# Recognition of ribosomal protein uL23 by a helical minibinder

A phenylalanine near the C-terminus of the large ribosomal subunit protein uL23 offered a binder a broad aromatic ring on a loop. The target, from the Bacteroidota/Chlorobiota group, also presented a helix and several basic side chains nearby. The starting design was a minibinder of 86 residues.

Target sequence: MSKRVLIRPYVTEKTTQQMQEGKYSFMCGLDATKTEIRRAVEHRYDGVEVEDVRTQVVPGKRRRQFRDGNMIEGRTSGFKKAIVDLDPDGEQIDFFEGI

Starting binder sequence: DDELLRAFDPDNIEEAKRLLARKFSRARDARVRFAFQQTMAALLNKEAMLDAGDFDPEDVREARRVTRLNLERLVEVRREVAREAQ

A model of the two together, with the target as the first chain:
């Protein structure tokens, strides 16, 4: 059973602007540690050196899905948001090549 | 670039990726390349949200909006760079 460390980029208007400062946000597994997150980022994005990792647990929220025009309600699992700091003058993350 | 804005459909993610790659993957200006990466990150965020199946429809609408906003910024950055090059 594999552990989900990096799930996806976490992109909002705010986190988009933070990329200009070398700060990248990710949705991570709840049990991912800062050390695991740093290693996962450096492994996935060659040439990137992580200077710092900050994390925040984001609690689950009410979820609505539309299926065949019907609303379905439930509650999402929470996740861990990570903010990964790179040197803004160094190598930045290349999302295109990571796909 | 008005053609790009009209053709871009964030709900067709594979075509959106191909369109962005065709137009911007070989850009040499650092500002254009960076804005391209911001747009790509937004698109990948939306893709992963839908793939997981664990999404709030409001979050999907916000992800679409943010993706479009990033594309608009990317187009503006390329325009600025072109103006500076004369």
């Amino acid at each position: 059973m594999s552990k989900r460390v990096l799930i996806r980029p976490y992109v909002t208007e705010k986190t988009t602007q933070q990329m200009q400062e070398g700060k990248y946000s990710f949705m991570c597994g709840l049990d991912a540690t800062k050390t695991e997150i740093r290693r996962a980022v450096e492994h996935r994005y060659d040439g990137v050196e992580v200077e710092d990792v900050r994390t925040q647990v984001v609690p689950g929220k009410r979820r609505r899905q539309f299926r065949d025009g019907n609303m379905i309600e439930g509650r999402t699992s929470g996740f861990k948001k990570a903010i990964v700091d790179l040197d803004p003058d160094g190598e930045q993350i290349d999302f295109f090549e990571g796909i | 670039d008005d053609e790009l804005l009209r053709a871009f459909d964030p709900d067709n993610i594979e075509e959106a990726k191909r369109l962005l790659a065709r137009k911007f993957s070989r850009a040499r200006d650092a500002r254009v390349r960076f804005a391209f990466q911001q747009t790509m990150a937004a698109l990948l965020n939306k893709e992963a949200m839908l793939d997981a199946g664990d999404f709030d429809p409001e979050d999907v609408r916000e992800a679409r909006r943010v993706t479009r906003l990033n594309l608009e910024r990317l187009v503006e950055v390329r325009r600025e760079v072109a103006r500076e090059a004369q």

All structures and outcomes described here were computed, and none was verified by measurement.

That phenylalanine, the target's F96, initially lay against the binder's helices 2 and 3. Helix 3 also crossed the target's R8 to V11 loop and the helix bearing T16 and M19, while helix 4 faced the target's T12, E13 and T16. Each design made one replacement in the running best, which at first was the starting binder.

## Helix 2 and the adjoining loop

Swapping in K17F left the binder a far weaker predicted binder of the target. The lysine, on helix 2, had only grazed the target's I99, and with phenylalanine there the complex could not be modelled with confidence. So marginal a contact did not explain the loss, although a rigid ring in place of a flexible, charged chain may have disturbed the binder itself. The lysine was kept.

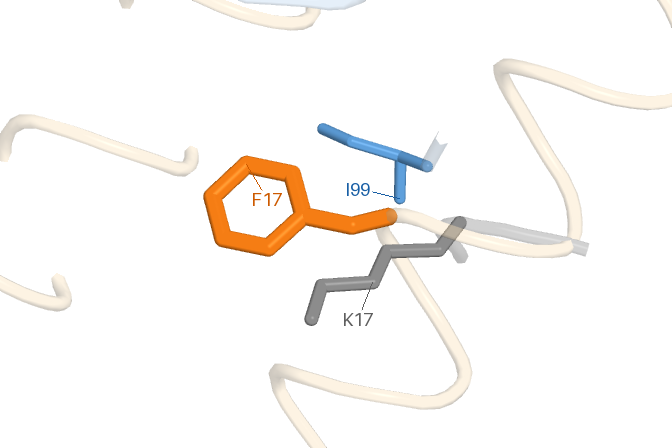
K17F is shown near the target's I99, with the old side chain in gray, the new one in orange and target residues in blue. In every panel, a dashed line is a polar contact in that particular model; the text goes by what most predictions agree on, which may be fewer bonds.

Judged against the running best, the D29S variant's predicted hold on the target was firmer. Neither aspartate nor serine at this position, in the loop between helices 2 and 3, made lasting contact with the target. Any benefit was presumably indirect, perhaps through loop shape or the removal of a negative charge. This design became the running best.

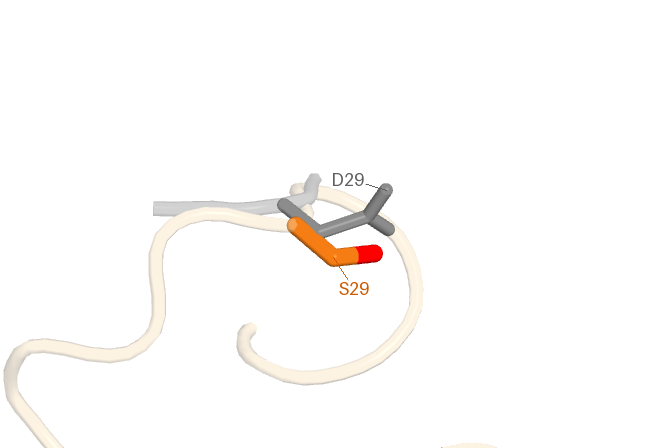
D29S is shown alone, since no target residue lies close enough to be drawn.

## Helix 3 and the target's terminal loops

With N45S, predicted binding stayed about where it was. The asparagine on helix 3 had formed a hydrogen bond with the target's R8 and rested against P9 and V11. Serine preserved these interactions and added a hydrogen bond to the backbone of P9, without evident gain. The replacement was set aside.

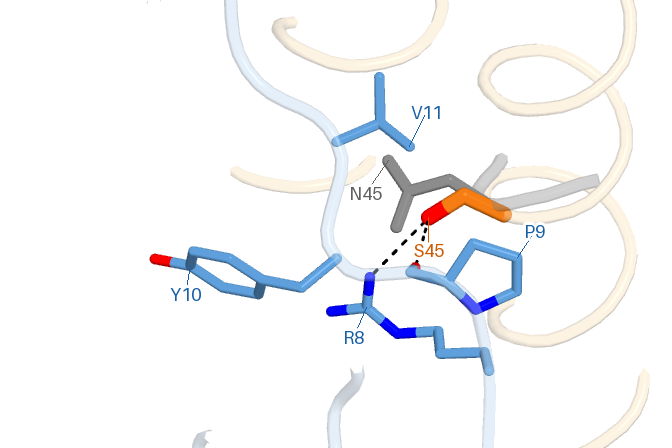
N45S is shown beside the target's R8, P9, Y10 and V11.

Grafting L44R onto the running best greatly loosened its predicted grip, and no reliable bound arrangement emerged. The leucine on helix 3 had nestled among the target's P9, F95 and I99, all nonpolar. Arginine probably failed because it brought a strongly hydrated charge into a patch with little to compensate for the lost water. Leucine stayed.

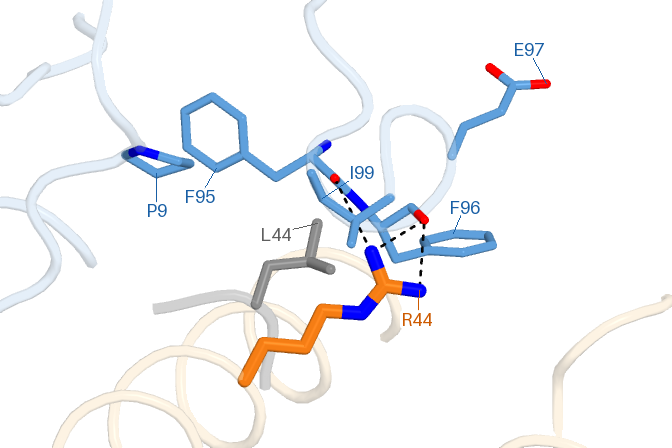
L44R is shown among the target's P9, F95, F96, E97 and I99.

F36L left the design a stronger binder in the prediction. Leucine, like phenylalanine at this helix 3 position, touched the target's F96, but the surroundings changed. The binder's L20, F24 and Q37 gained contact with F96, while its S25 lost that contact and its L44 drew away from the target's I99. The smaller side chain plausibly let the target's ring settle more snugly between helices 2 and 3. The replacement joined D29S in the running best.

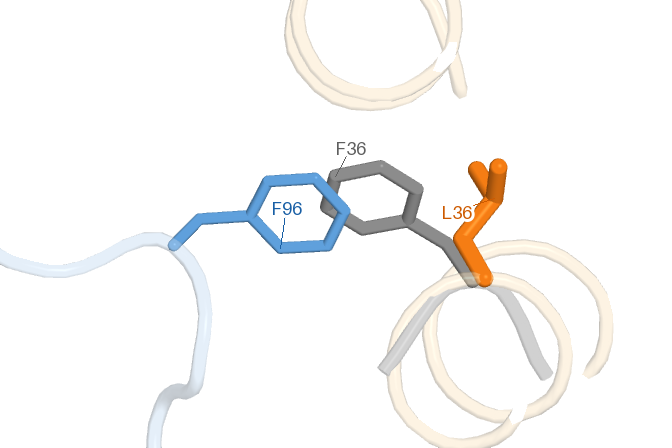
F36L is shown next to the target's F96.

Predicted binding strength for the A41R variant seemed level with the running best. Alanine on helix 3 had touched only the target's F95. Arginine reached P9, V11, T15 and M19 as well, and formed hydrogen bonds with T15, T16 and the backbone of Y10; the binder's M49 also met the target's R8. The cost of desolvating and immobilizing a long, charged chain may have cancelled these additions, and alanine was retained.

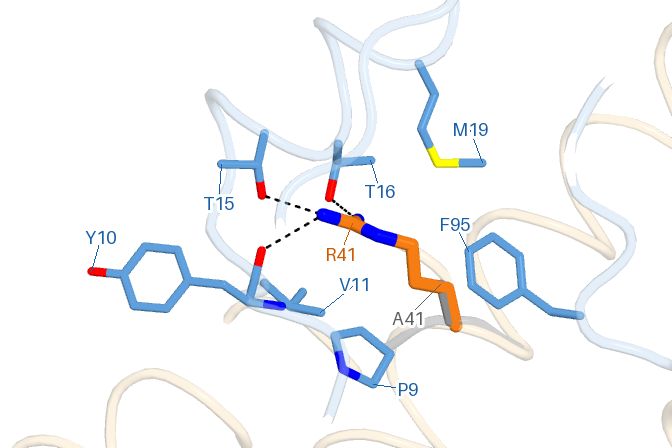
A41R is shown with the target's P9, Y10, V11, T15, T16, M19 and F95.

## The loop after helix 3

Swapping in D56A left the binder about equally good by prediction. The aspartate, in the loop between helices 3 and 4, had lain at the fringe of the target's K61 and R63, and alanine merely brushed R63. Opposite charges so loosely associated probably contributed little. The running best was unchanged.

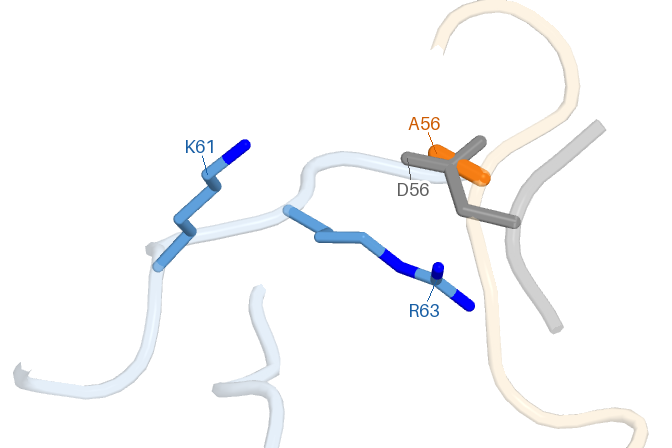
D56A is shown near the target's K61 and R63.

## Polar side chains along helix 3

N45S was tried again, now alongside F36L, and judged against the running best its predicted hold was firmer. Serine gave up the asparagine's hydrogen bond to the target's R8, bonded instead to the backbone of P9 and V11, and touched Y10 as well as those two residues. The binder's A41, A42 and M49 gained contact with the target's M19, V11 and Y10, respectively.

The short side chain apparently let helix 3 lie closer to the target. Since the earlier N45S design had lacked only F36L, the benefit seemed to depend on that leucine. This time the serine was carried forward.

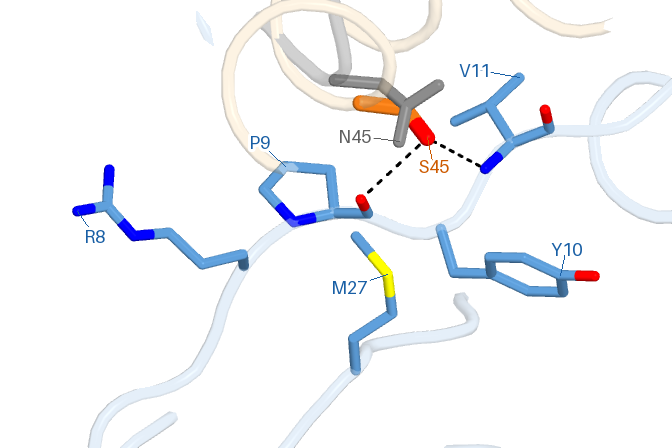
N45S is shown in the F36L background with the target's R8, P9, Y10, V11 and M27.

With Q38R, predicted binding fell sharply. The glutamine on helix 3 had lain against the target's T16 and M19 and formed a hydrogen bond with the backbone of T16. Arginine kept only a simple contact with T16, and the binder's M40, A41 and S45 parted from the target's I99, M19 and Y10, respectively. The longer, charged chain probably could not reproduce the amide's fit and unsettled the helix. Glutamine remained.

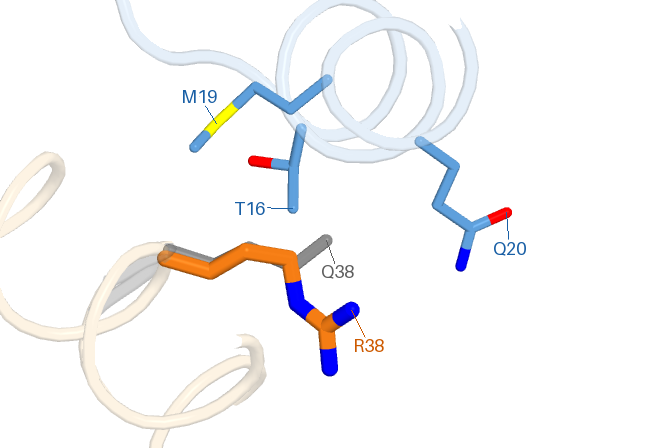
Q38R is shown facing the target's T16, M19 and Q20.

## The pocket around the target's F96

Grafting L20I onto the running best left its predicted grip essentially unchanged. Both leucine and isoleucine at this helix 2 position rested against the target's F96. The two have the same size and similar hydrophobicity, and this wall of the pocket seemed indifferent to where the chain branched. Leucine was kept.

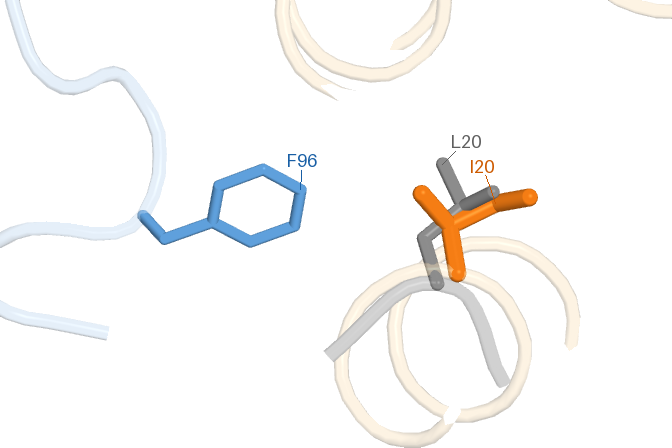
L20I is shown against the target's F96.

## The rim of the interface

D56A, repeated now that the binder carried S45, left it an equally good predicted binder. Aspartate had skimmed the target's K61 and T76, and alanine skimmed these and R63. In both backgrounds the carboxylate therefore appeared dispensable, but removing it offered no advantage and the replacement was not adopted.

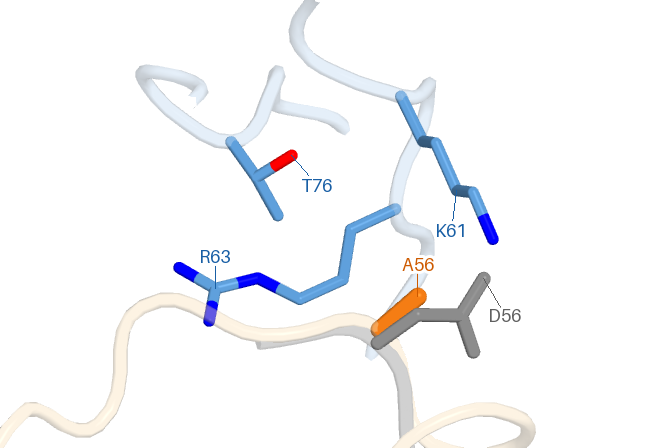
D56A is shown near the target's K61, R63 and T76.

Predicted binding strength for the D54E variant seemed on a par with the running best. The aspartate, in the same binder loop, had touched the target's T76 and formed hydrogen bonds with the side chain and backbone of S77. Glutamate kept these, reached G78 and added hydrogen bonds to T76 and the G78 backbone, while the binder's D56 formed a salt bridge with the target's K61. Competition from water may have made these additions worth little, and aspartate stayed.

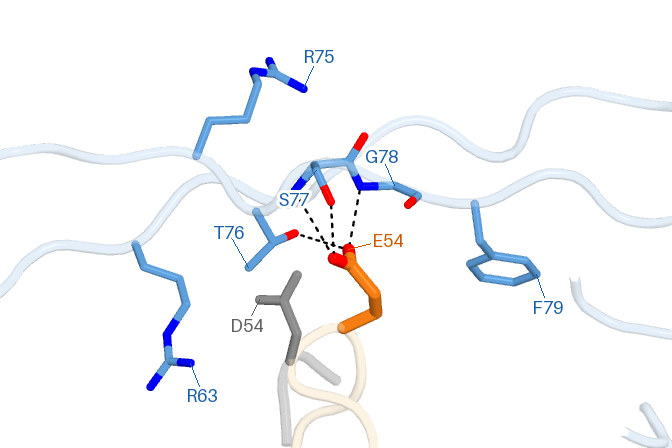
D54E is shown with the target's R63, R75, T76, S77, G78 and F79.

Swapping in A48K made the design a weaker predicted binder of the target. Alanine on helix 3 had sat against the target's R8. Lysine maintained that contact but brought its positive charge close to the target's R4. The binder's S45 and M49 both lost the target's Y10, and M49 also lost M27, suggesting that repulsion or added bulk lifted this end of the helix. The replacement was discarded.

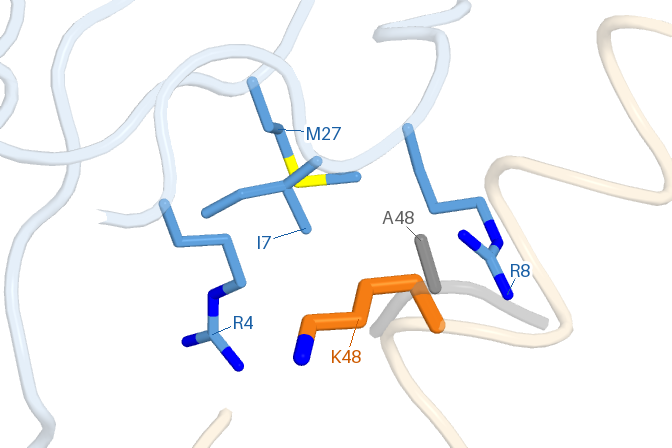
A48K is shown beside the target's R4, I7, R8 and M27.

Judged against the running best, the D51Y variant's predicted hold was neither firmer nor looser. The aspartate, late in helix 3, had no persistent partner on the target, and tyrosine only grazed R8. An aromatic ring can stack favorably on arginine, but this one probably came too little into contact to matter. Aspartate was retained.

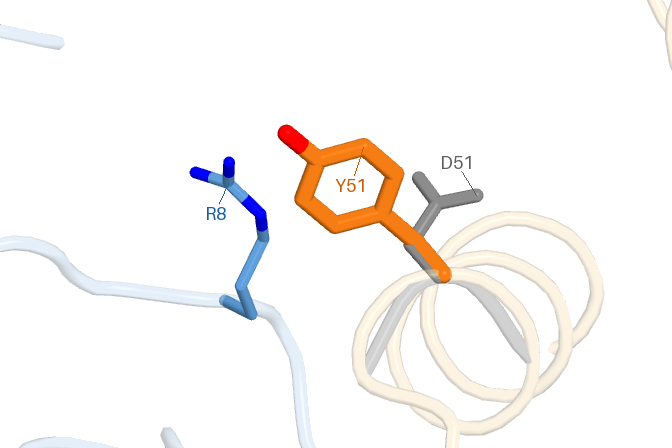
D51Y is shown near the target's R8.

With R65N, predicted binding held roughly steady. The arginine on helix 4 had formed a salt bridge with the target's E13, whereas the shorter, neutral asparagine made no sustained contact. The ion pair thus seemed to supply little net stability, as is common where water competes for both charges. The running best kept its arginine.

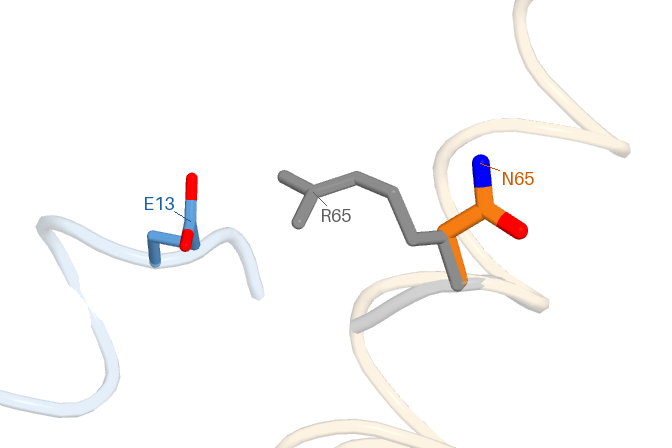
R65N is shown opposite the target's E13.

## The helix 2 face

Grafting F24M onto the running best made no clear difference to its predicted grip. Methionine took over the phenylalanine's contact with the target's F96, although the binder's M40 lost touch with the target's I99. A flexible nonpolar chain apparently served as well as a ring here. The replacement was not carried forward.

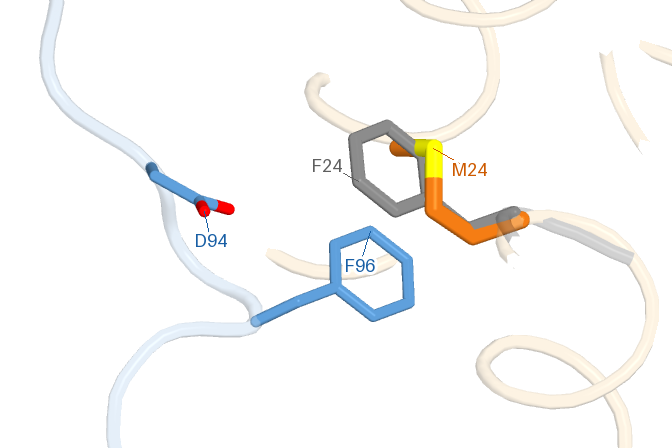
F24M is shown with the target's D94 and F96.

## What the target favored

The best design overall carried D29S, F36L and N45S. It was predicted to bind far better than the starting binder, and its interface was modelled with confidence.

Final binder sequence: DDELLRAFDPDNIEEAKRLLARKFSRARSARVRFALQQTMAALLSKEAMLDAGDFDPEDVREARRVTRLNLERLVEVRREVAREAQ

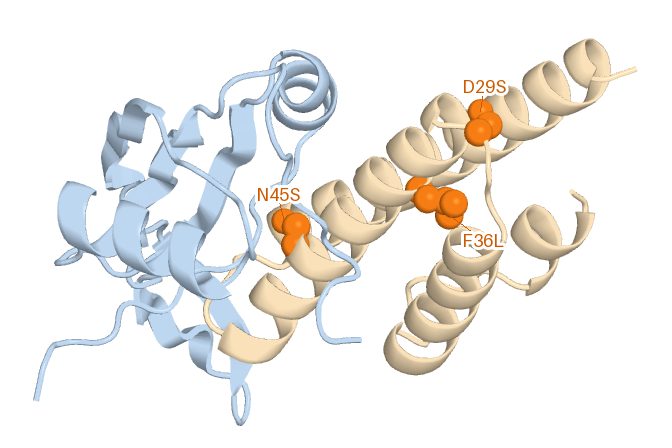
The whole final complex is shown with the target in pale blue, the binder in pale orange and the side chains that differ from the start as orange spheres.

The predictions favored a nonpolar pocket for the target's F96, lined by binder positions 20, 21, 24, 36 and 40. Leucine was preferred to phenylalanine at 36, while isoleucine at 20 and methionine at 24 were tolerated. Further along helix 3, they favored leucine at 44 against the target's P9 and F95, and glutamine at 38 against its T16 and M19. With L36 present, serine at 45 suited the backbone of the target's P9 and V11, and a small, neutral alanine at 48 suited the basic surface around its R4 and R8. Serine at binder position 29 helped without any steady contact.

The replacements to avoid were arginine at 38 or 44, lysine at 48 and phenylalanine at 17. Binder positions 41, 51, 54, 56 and 65 accepted the changes tried with no predicted gain or loss, even where hydrogen bonds were added or a salt bridge was removed. Above all, the predictions favored a close fit along helix 3 and a well-proportioned nonpolar pocket around the target's F96.